Side-chain swaps in a minibinder against a Clostridium protein

The target is an ADP ribosyltransferase domain-containing protein from Clostridium sp.

Target sequence: MKGVSNPKLDIINNSDDWIKSLSKEEIDSLYKYQSNDIYERLNSGLRNGEIDDDLIETIKNLDSAISKGNINGEIELYRGFTKEDIIENWDKIIKNQEYTFRDKGYVSTSLKPSVADNFAMLNDEDGIFAYIKVSNSNGANINAIGSIGEAEILLERGLKYTITKAWEENGYKYVIMEVRK

Starting binder, 75 residues: GKIDRKIAKTIAKIARLQRILAEVIERKRRRGPGEADEIEKDEVQILMSEAAIAANRRRLARLLARRARGEDDDD

All structures and binding outcomes here are computed predictions, and none has been measured.

1. Is the binder swap Gln18→Glu predicted to enhance affinity, reduce it or leave it alone? Reduce it greatly, so the starting binder remains the reference, meaning the best design so far. Gln18, on helix 1, has no lasting contact with the target, so contacts do not explain why the variant cannot be reliably placed.

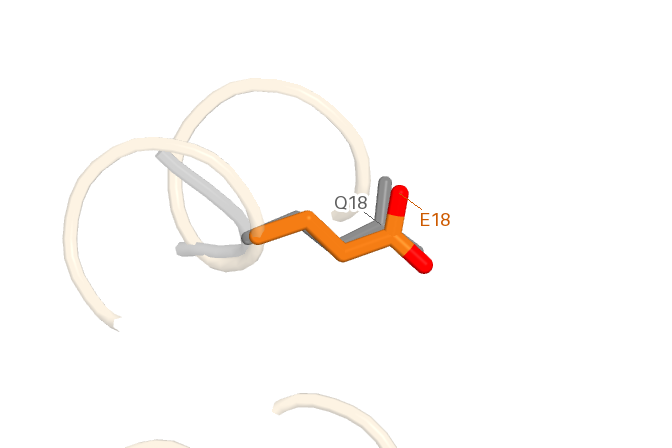
Gln18→Glu is overlaid on the earlier pose, old side chain gray and new orange; target residues, blue in other close-ups, are too distant to draw. In every panel, a dashed line is a polar contact in that particular model; the text follows the consensus of the predictions, so the two can differ.

2. Does Val24→Leu/Ala55→Gly give a better, worse or equivalent binder? A far worse one is predicted, with no dependable pose. Val24 on helix 1 only grazes target Glu169, as Ala55 on helix 2 does target Ser114. Glycine may loosen the helix, but neither swap is tested alone.

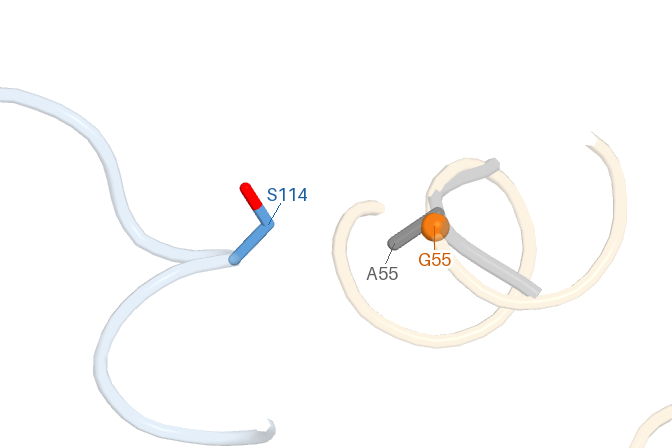
Ala55→Gly is overlaid on the earlier pose beside target Ser114.

3. What consequence does Asp37→Leu/Arg58→His have for binding? Predicted binding becomes much weaker, and the pose is uncertain. On helix 2, Asp37 forms a salt bridge with target Lys165, while Arg58 skims target Ser114. Nonpolar leucine may be a poor neighbor for the lysine's charge, though histidine could also be responsible.

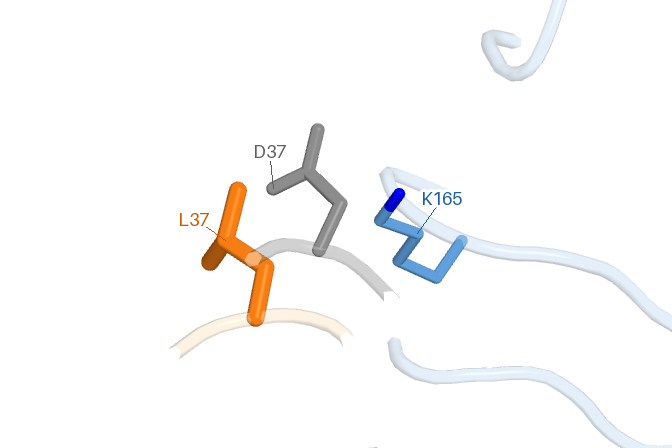
Asp37→Leu is shown with target Lys165.

4. Following Lys13→Arg/Arg27→Glu, how does the binder compare with the reference? It is expected to bind far worse and finds no convincing placement. On the reference's helix 1, Lys13 pairs with target Asp117 and rests against Met121, while Arg27 pairs with target Glu169. Glutamate at 27 plausibly turns attraction into repulsion, although its effect is not isolated.

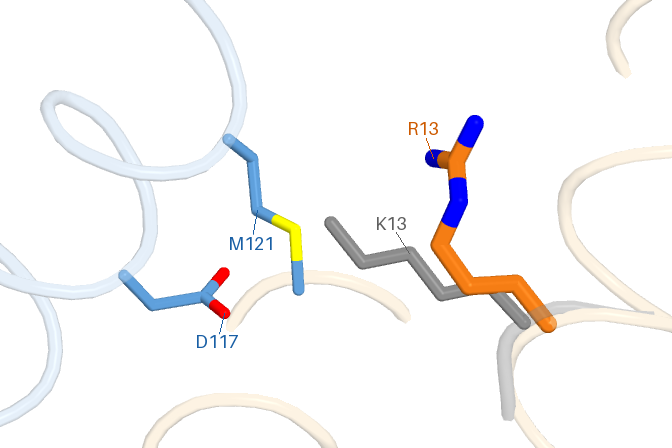
Lys13→Arg is overlaid on the earlier pose near target Asp117 and Met121.

5. Would Arg16→Glu/Lys41→Ile compromise the binder's hold? Unlikely; the hold is predicted to tighten, and this design becomes the reference. On helix 1, position 16 trades contact with target Tyr172 for a hydrogen bond to Asn170. On helix 2, Ile41 loses lysine's hydrogen bond to target Gln97 but still lies against Lys165 and Trp167. Removing a positive charge beside that target lysine may help, but either swap could supply the gain.

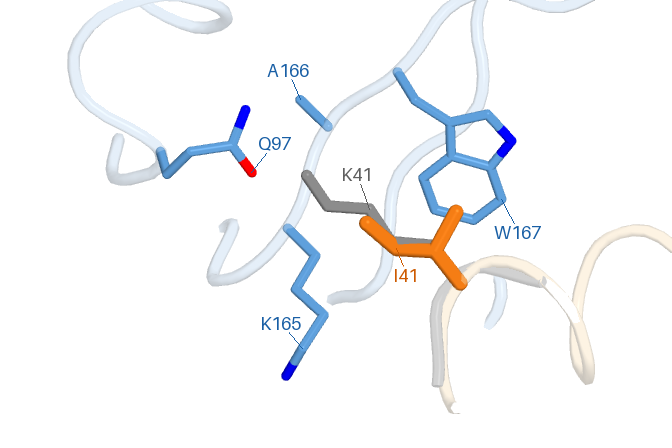
Lys41→Ile is shown with target Gln97, Lys165 and Trp167.

6. Is Gln45→Phe/Ala51→Met enhancing, neutral or detrimental for affinity? Strongly detrimental in the prediction, with no trustworthy pose. On helix 2, Gln45 hydrogen-bonds to target Trp167 and Tyr174, and Ala51 sits against target Pro113. Both replacements are larger, so crowding is a possible cause.

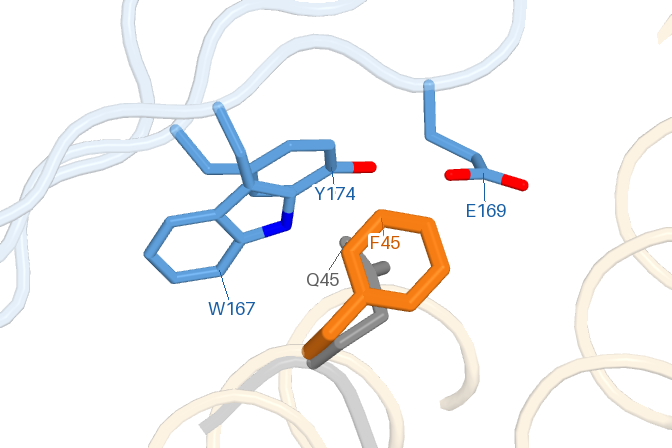
Gln45→Phe appears with target Trp167, Glu169 and Tyr174.

7. Is the binder better, worse or equivalent with Arg27→Gln/Glu40→Arg? Far worse in predicted binding, and its placement is unresolved. Glutamine cannot keep Arg27's salt bridge to target Glu169. Glu40 on helix 2 bridges target Lys133 and Lys165, which would probably repel an arginine. Either change could account for the loss.

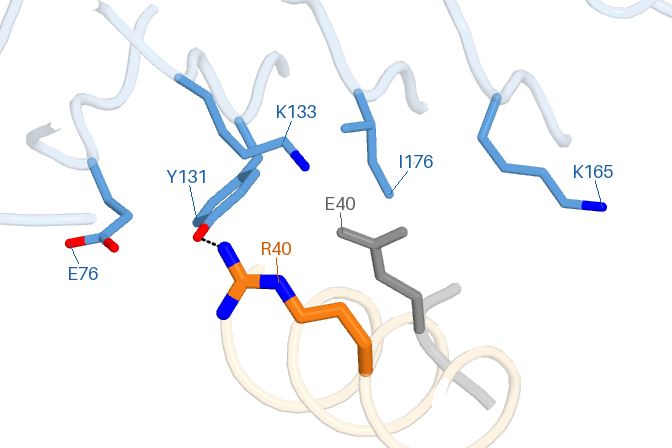
Glu40→Arg is shown among target Tyr131, Lys133, Lys165 and Ile176.

8. What does Gln45→Met do to binding? Predicted binding becomes stronger, and the swap joins the reference. Met45 gives up the hydrogen bonds and nestles against target Trp167, Glu169 and Tyr174, suggesting that a flexible nonpolar chain suits these aromatic rings. The pose also shifts. Binder Glu16 moves its hydrogen bond from target Asn170 to Tyr172, binder Leu17 and Ile20 meet that same tyrosine, and binder Glu23 no longer sits near the like charge of target Glu169.

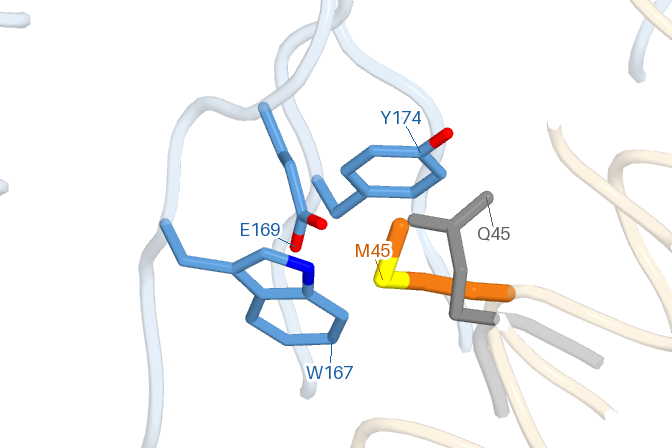
Gln45→Met is shown with target Trp167, Glu169 and Tyr174.

9. After Asp37→Gln, how does binding compare with the reference? It is predicted to be comparable, and Asp37 stays. Gln37 still leans on target Lys165 without forming a salt bridge, so that charge pair appears dispensable. Its loss alone probably does not explain design 3.

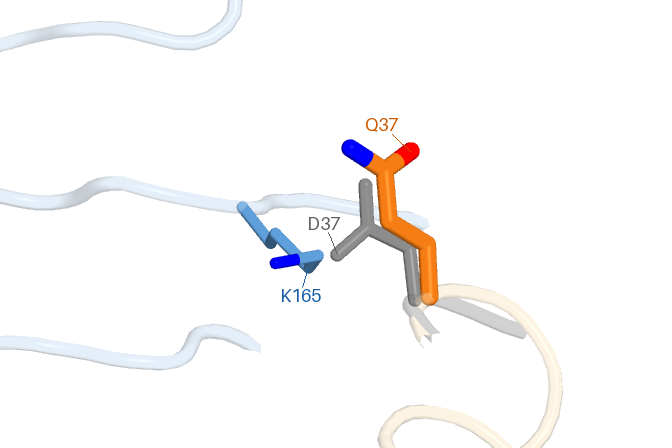
Asp37→Gln appears beside target Lys165.

10. Is Arg27→His/Val44→Ile likely to compromise the hold? Yes, the predicted hold weakens sharply, and no reliable pose emerges. Histidine, shorter and mostly uncharged, is a poor substitute in the salt bridge to target Glu169. Val44 on helix 2 fits against target Tyr131, Trp167 and Ile176, where isoleucine may be too large. The two effects cannot be separated.

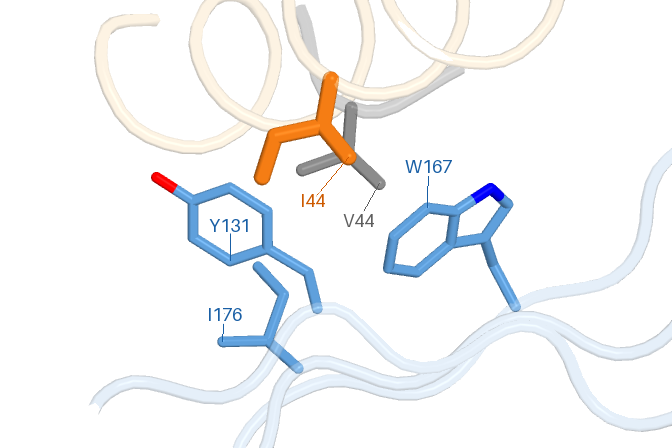
Val44→Ile is shown with target Tyr131, Trp167 and Ile176.

11. Does Ile41→Gln/Ala52→Lys enhance affinity, harm it or prove neutral? It harms predicted affinity severely, leaving the pose in doubt. Glutamine brings a polar group to where Ile41 meets target Lys165 and Trp167. Ala52 on helix 2 has no persistent contact in the reference, but a long lysine might not fit there.

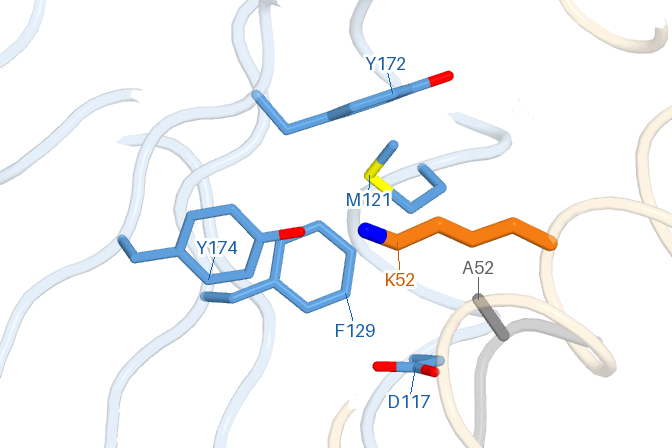
Ala52→Lys is shown with target Asp117, Met121, Phe129, Tyr172 and Tyr174.

12. Does Met45→Leu make a better, worse or equivalent binder? A much worse one is predicted, with no credible placement. Both side chains are nonpolar, so that property alone is not enough. Unbranched methionine may thread among target Trp167, Glu169 and Tyr174 in a way that branched leucine cannot.

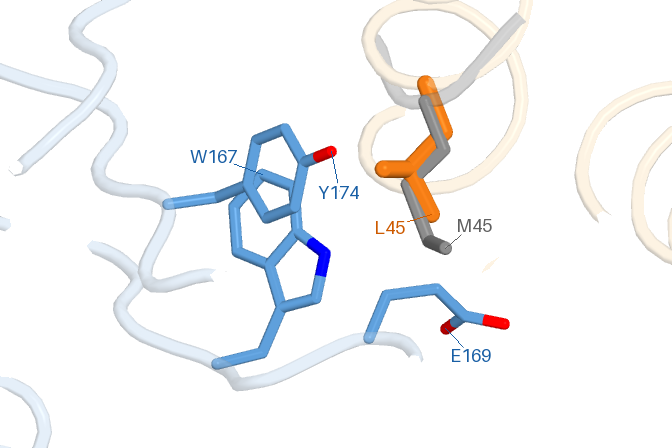
Met45→Leu appears with target Trp167, Glu169 and Tyr174.

13. What consequence does Ile41→Met/Met45→Gln have for binding? Modelled binding becomes far weaker. Met41 keeps isoleucine's contacts with target Lys165 and Trp167, and Gln45 recovers its hydrogen bonds to target Trp167 and Tyr174. However, binder Glu23 again approaches target Glu169, and binder Lys13 loses a hydrogen bond to target Tyr172. Undoing design 8 probably contributes, though Met41 may add to the cost.

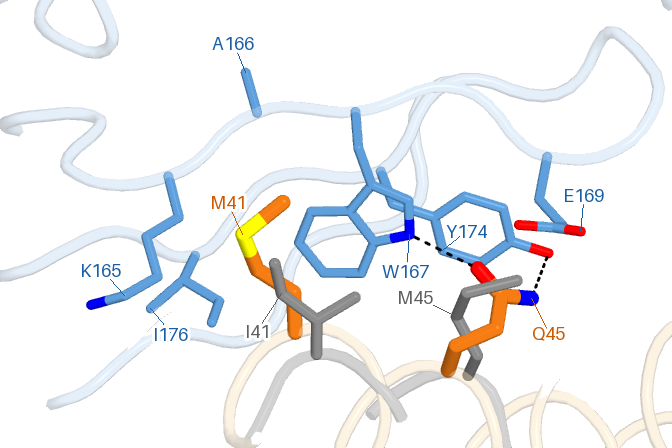
Ile41→Met/Met45→Gln is shown with target Lys165, Trp167, Glu169 and Tyr174.

14. Following Met48→Phe/Ala51→Gly, how does the binder compare with the reference? It is predicted to bind better and becomes the new reference. Phe48 on helix 2 keeps methionine's contacts with target Tyr78, Phe129, Ala130, Tyr131 and Tyr174, and also reaches Pro113 and Ala116. Gly51 gives up target Pro113 and only brushes Ser114. Binder Ala52 now meets target Asp117, and binder Arg58 hydrogen-bonds to target Ser114. The ring plausibly fills this aromatic patch while glycine makes room, but neither swap is tested separately.

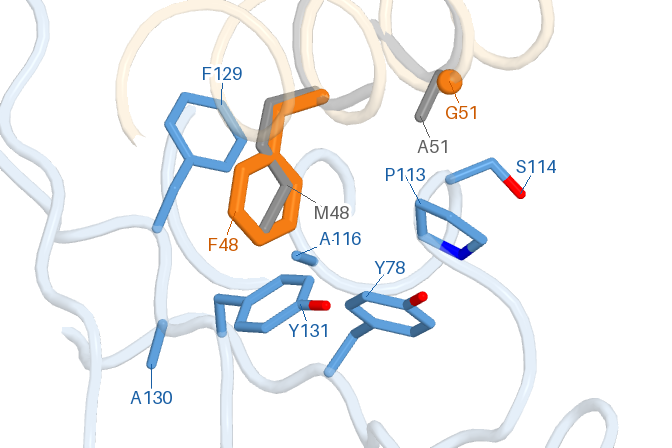
Met48→Phe/Ala51→Gly is shown with target Tyr78, Pro113, Ser114, Ala116, Phe129 and Tyr131.

15. Would Ala36→Ile/Ala52→Gly loosen the hold? Unlikely; the predicted hold stays about the same, and neither swap is kept. Position 36 on helix 2 has no stable target contact in either form. Gly52 retains only a faint touch on target Asp117, and binder Leu17 leaves target Tyr172, suggesting that both contacts are minor.

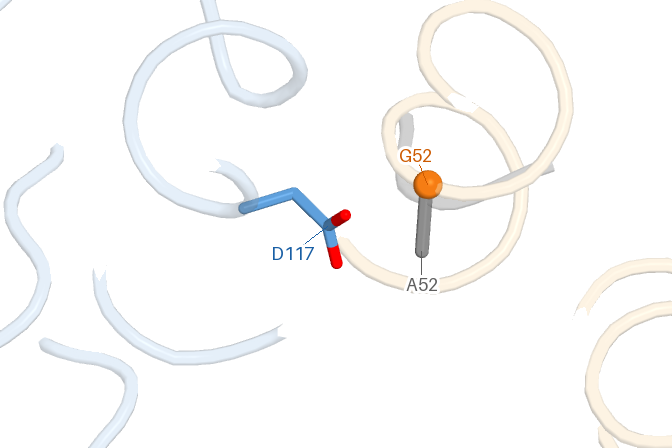
Ala52→Gly appears beside target Asp117.

16. Is Ser49→Thr/Ala52→Gly enhancing, neutral or detrimental? Roughly neutral for computed affinity, so the reference stands. Thr49 on helix 2 just reaches target Tyr174, Gly52 again eases off target Asp117, and binder Lys13 regains its hydrogen bond to target Tyr172. These changes may be small or may cancel.

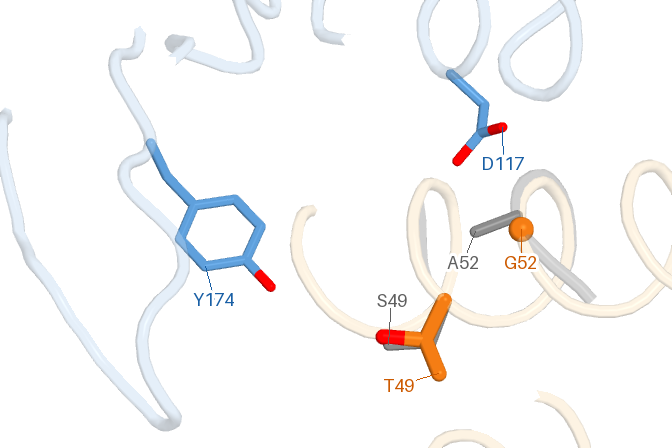
Ser49→Thr/Ala52→Gly is shown with target Asp117 and Tyr174.

17. Is the binder better, worse or equivalent with Lys2→Arg/Arg58→Glu? About equivalent in the prediction, and the swaps are not carried forward. Position 2 on helix 1 has no regular target partner before or after. Glu58 loses arginine's hydrogen bond to target Ser114, which therefore seems to matter little.

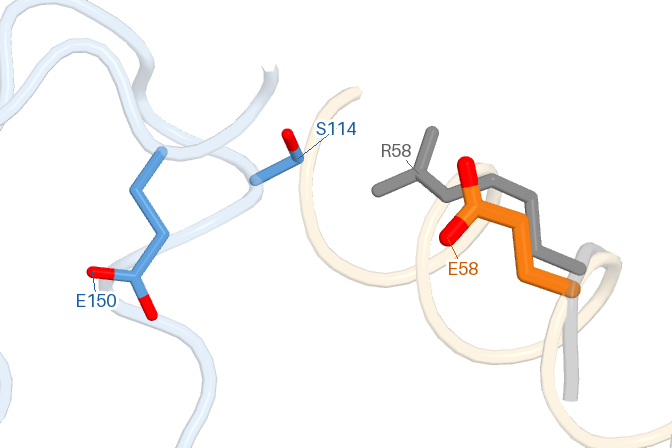
Arg58→Glu is shown with target Ser114 and Glu150.

The best overall is design 14, carrying Arg16→Glu/Lys41→Ile/Gln45→Met/Met48→Phe/Ala51→Gly. It is predicted to bind far better than the starting binder, and its interface is modelled with confidence.

Final sequence: GKIDRKIAKTIAKIAELQRILAEVIERKRRRGPGEADEIEIDEVMILFSEGAIAANRRRLARLLARRARGEDDDD

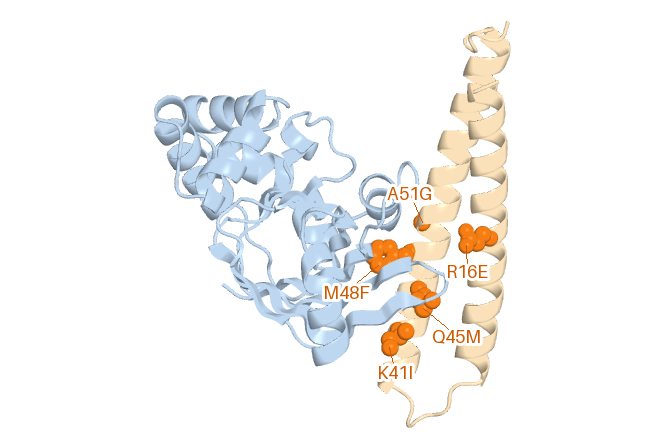
The final complex shows the target in pale blue and the binder in pale orange, with side chains changed from the start as orange spheres.

The predictions favor a binder whose helix 2 lays a closely fitted nonpolar face on the target's aromatic strands. Ile41 and Val44 cover target Trp167, while Leu47 and Phe48, the latter introduced with a small Gly51, meet target Tyr78, Pro113 and Tyr131. The clearest evidence is at binder position 45, where flexible methionine outperforms both glutamine and leucine.

Around this core, the favored design matches the target's charges, with Glu40 facing target Lys133 and Lys165 and Arg27 facing target Glu169. Every design replacing Arg27 fares far worse, though always with a second swap. Helix 1 also engages target Tyr172 through a hydrogen bond from Glu16 and nonpolar contact from Ile20. Binder positions 2, 36, 37, 49 and 58 each tolerate at least one replacement.

The predictions argue against leucine at binder position 45 and, for unexplained reasons, glutamate at 18. On the weaker evidence of paired swaps, they also discourage reversing the charge at 27 or 40, placing glutamine at 41, and adding bulk at 44, 45, 51 or 52.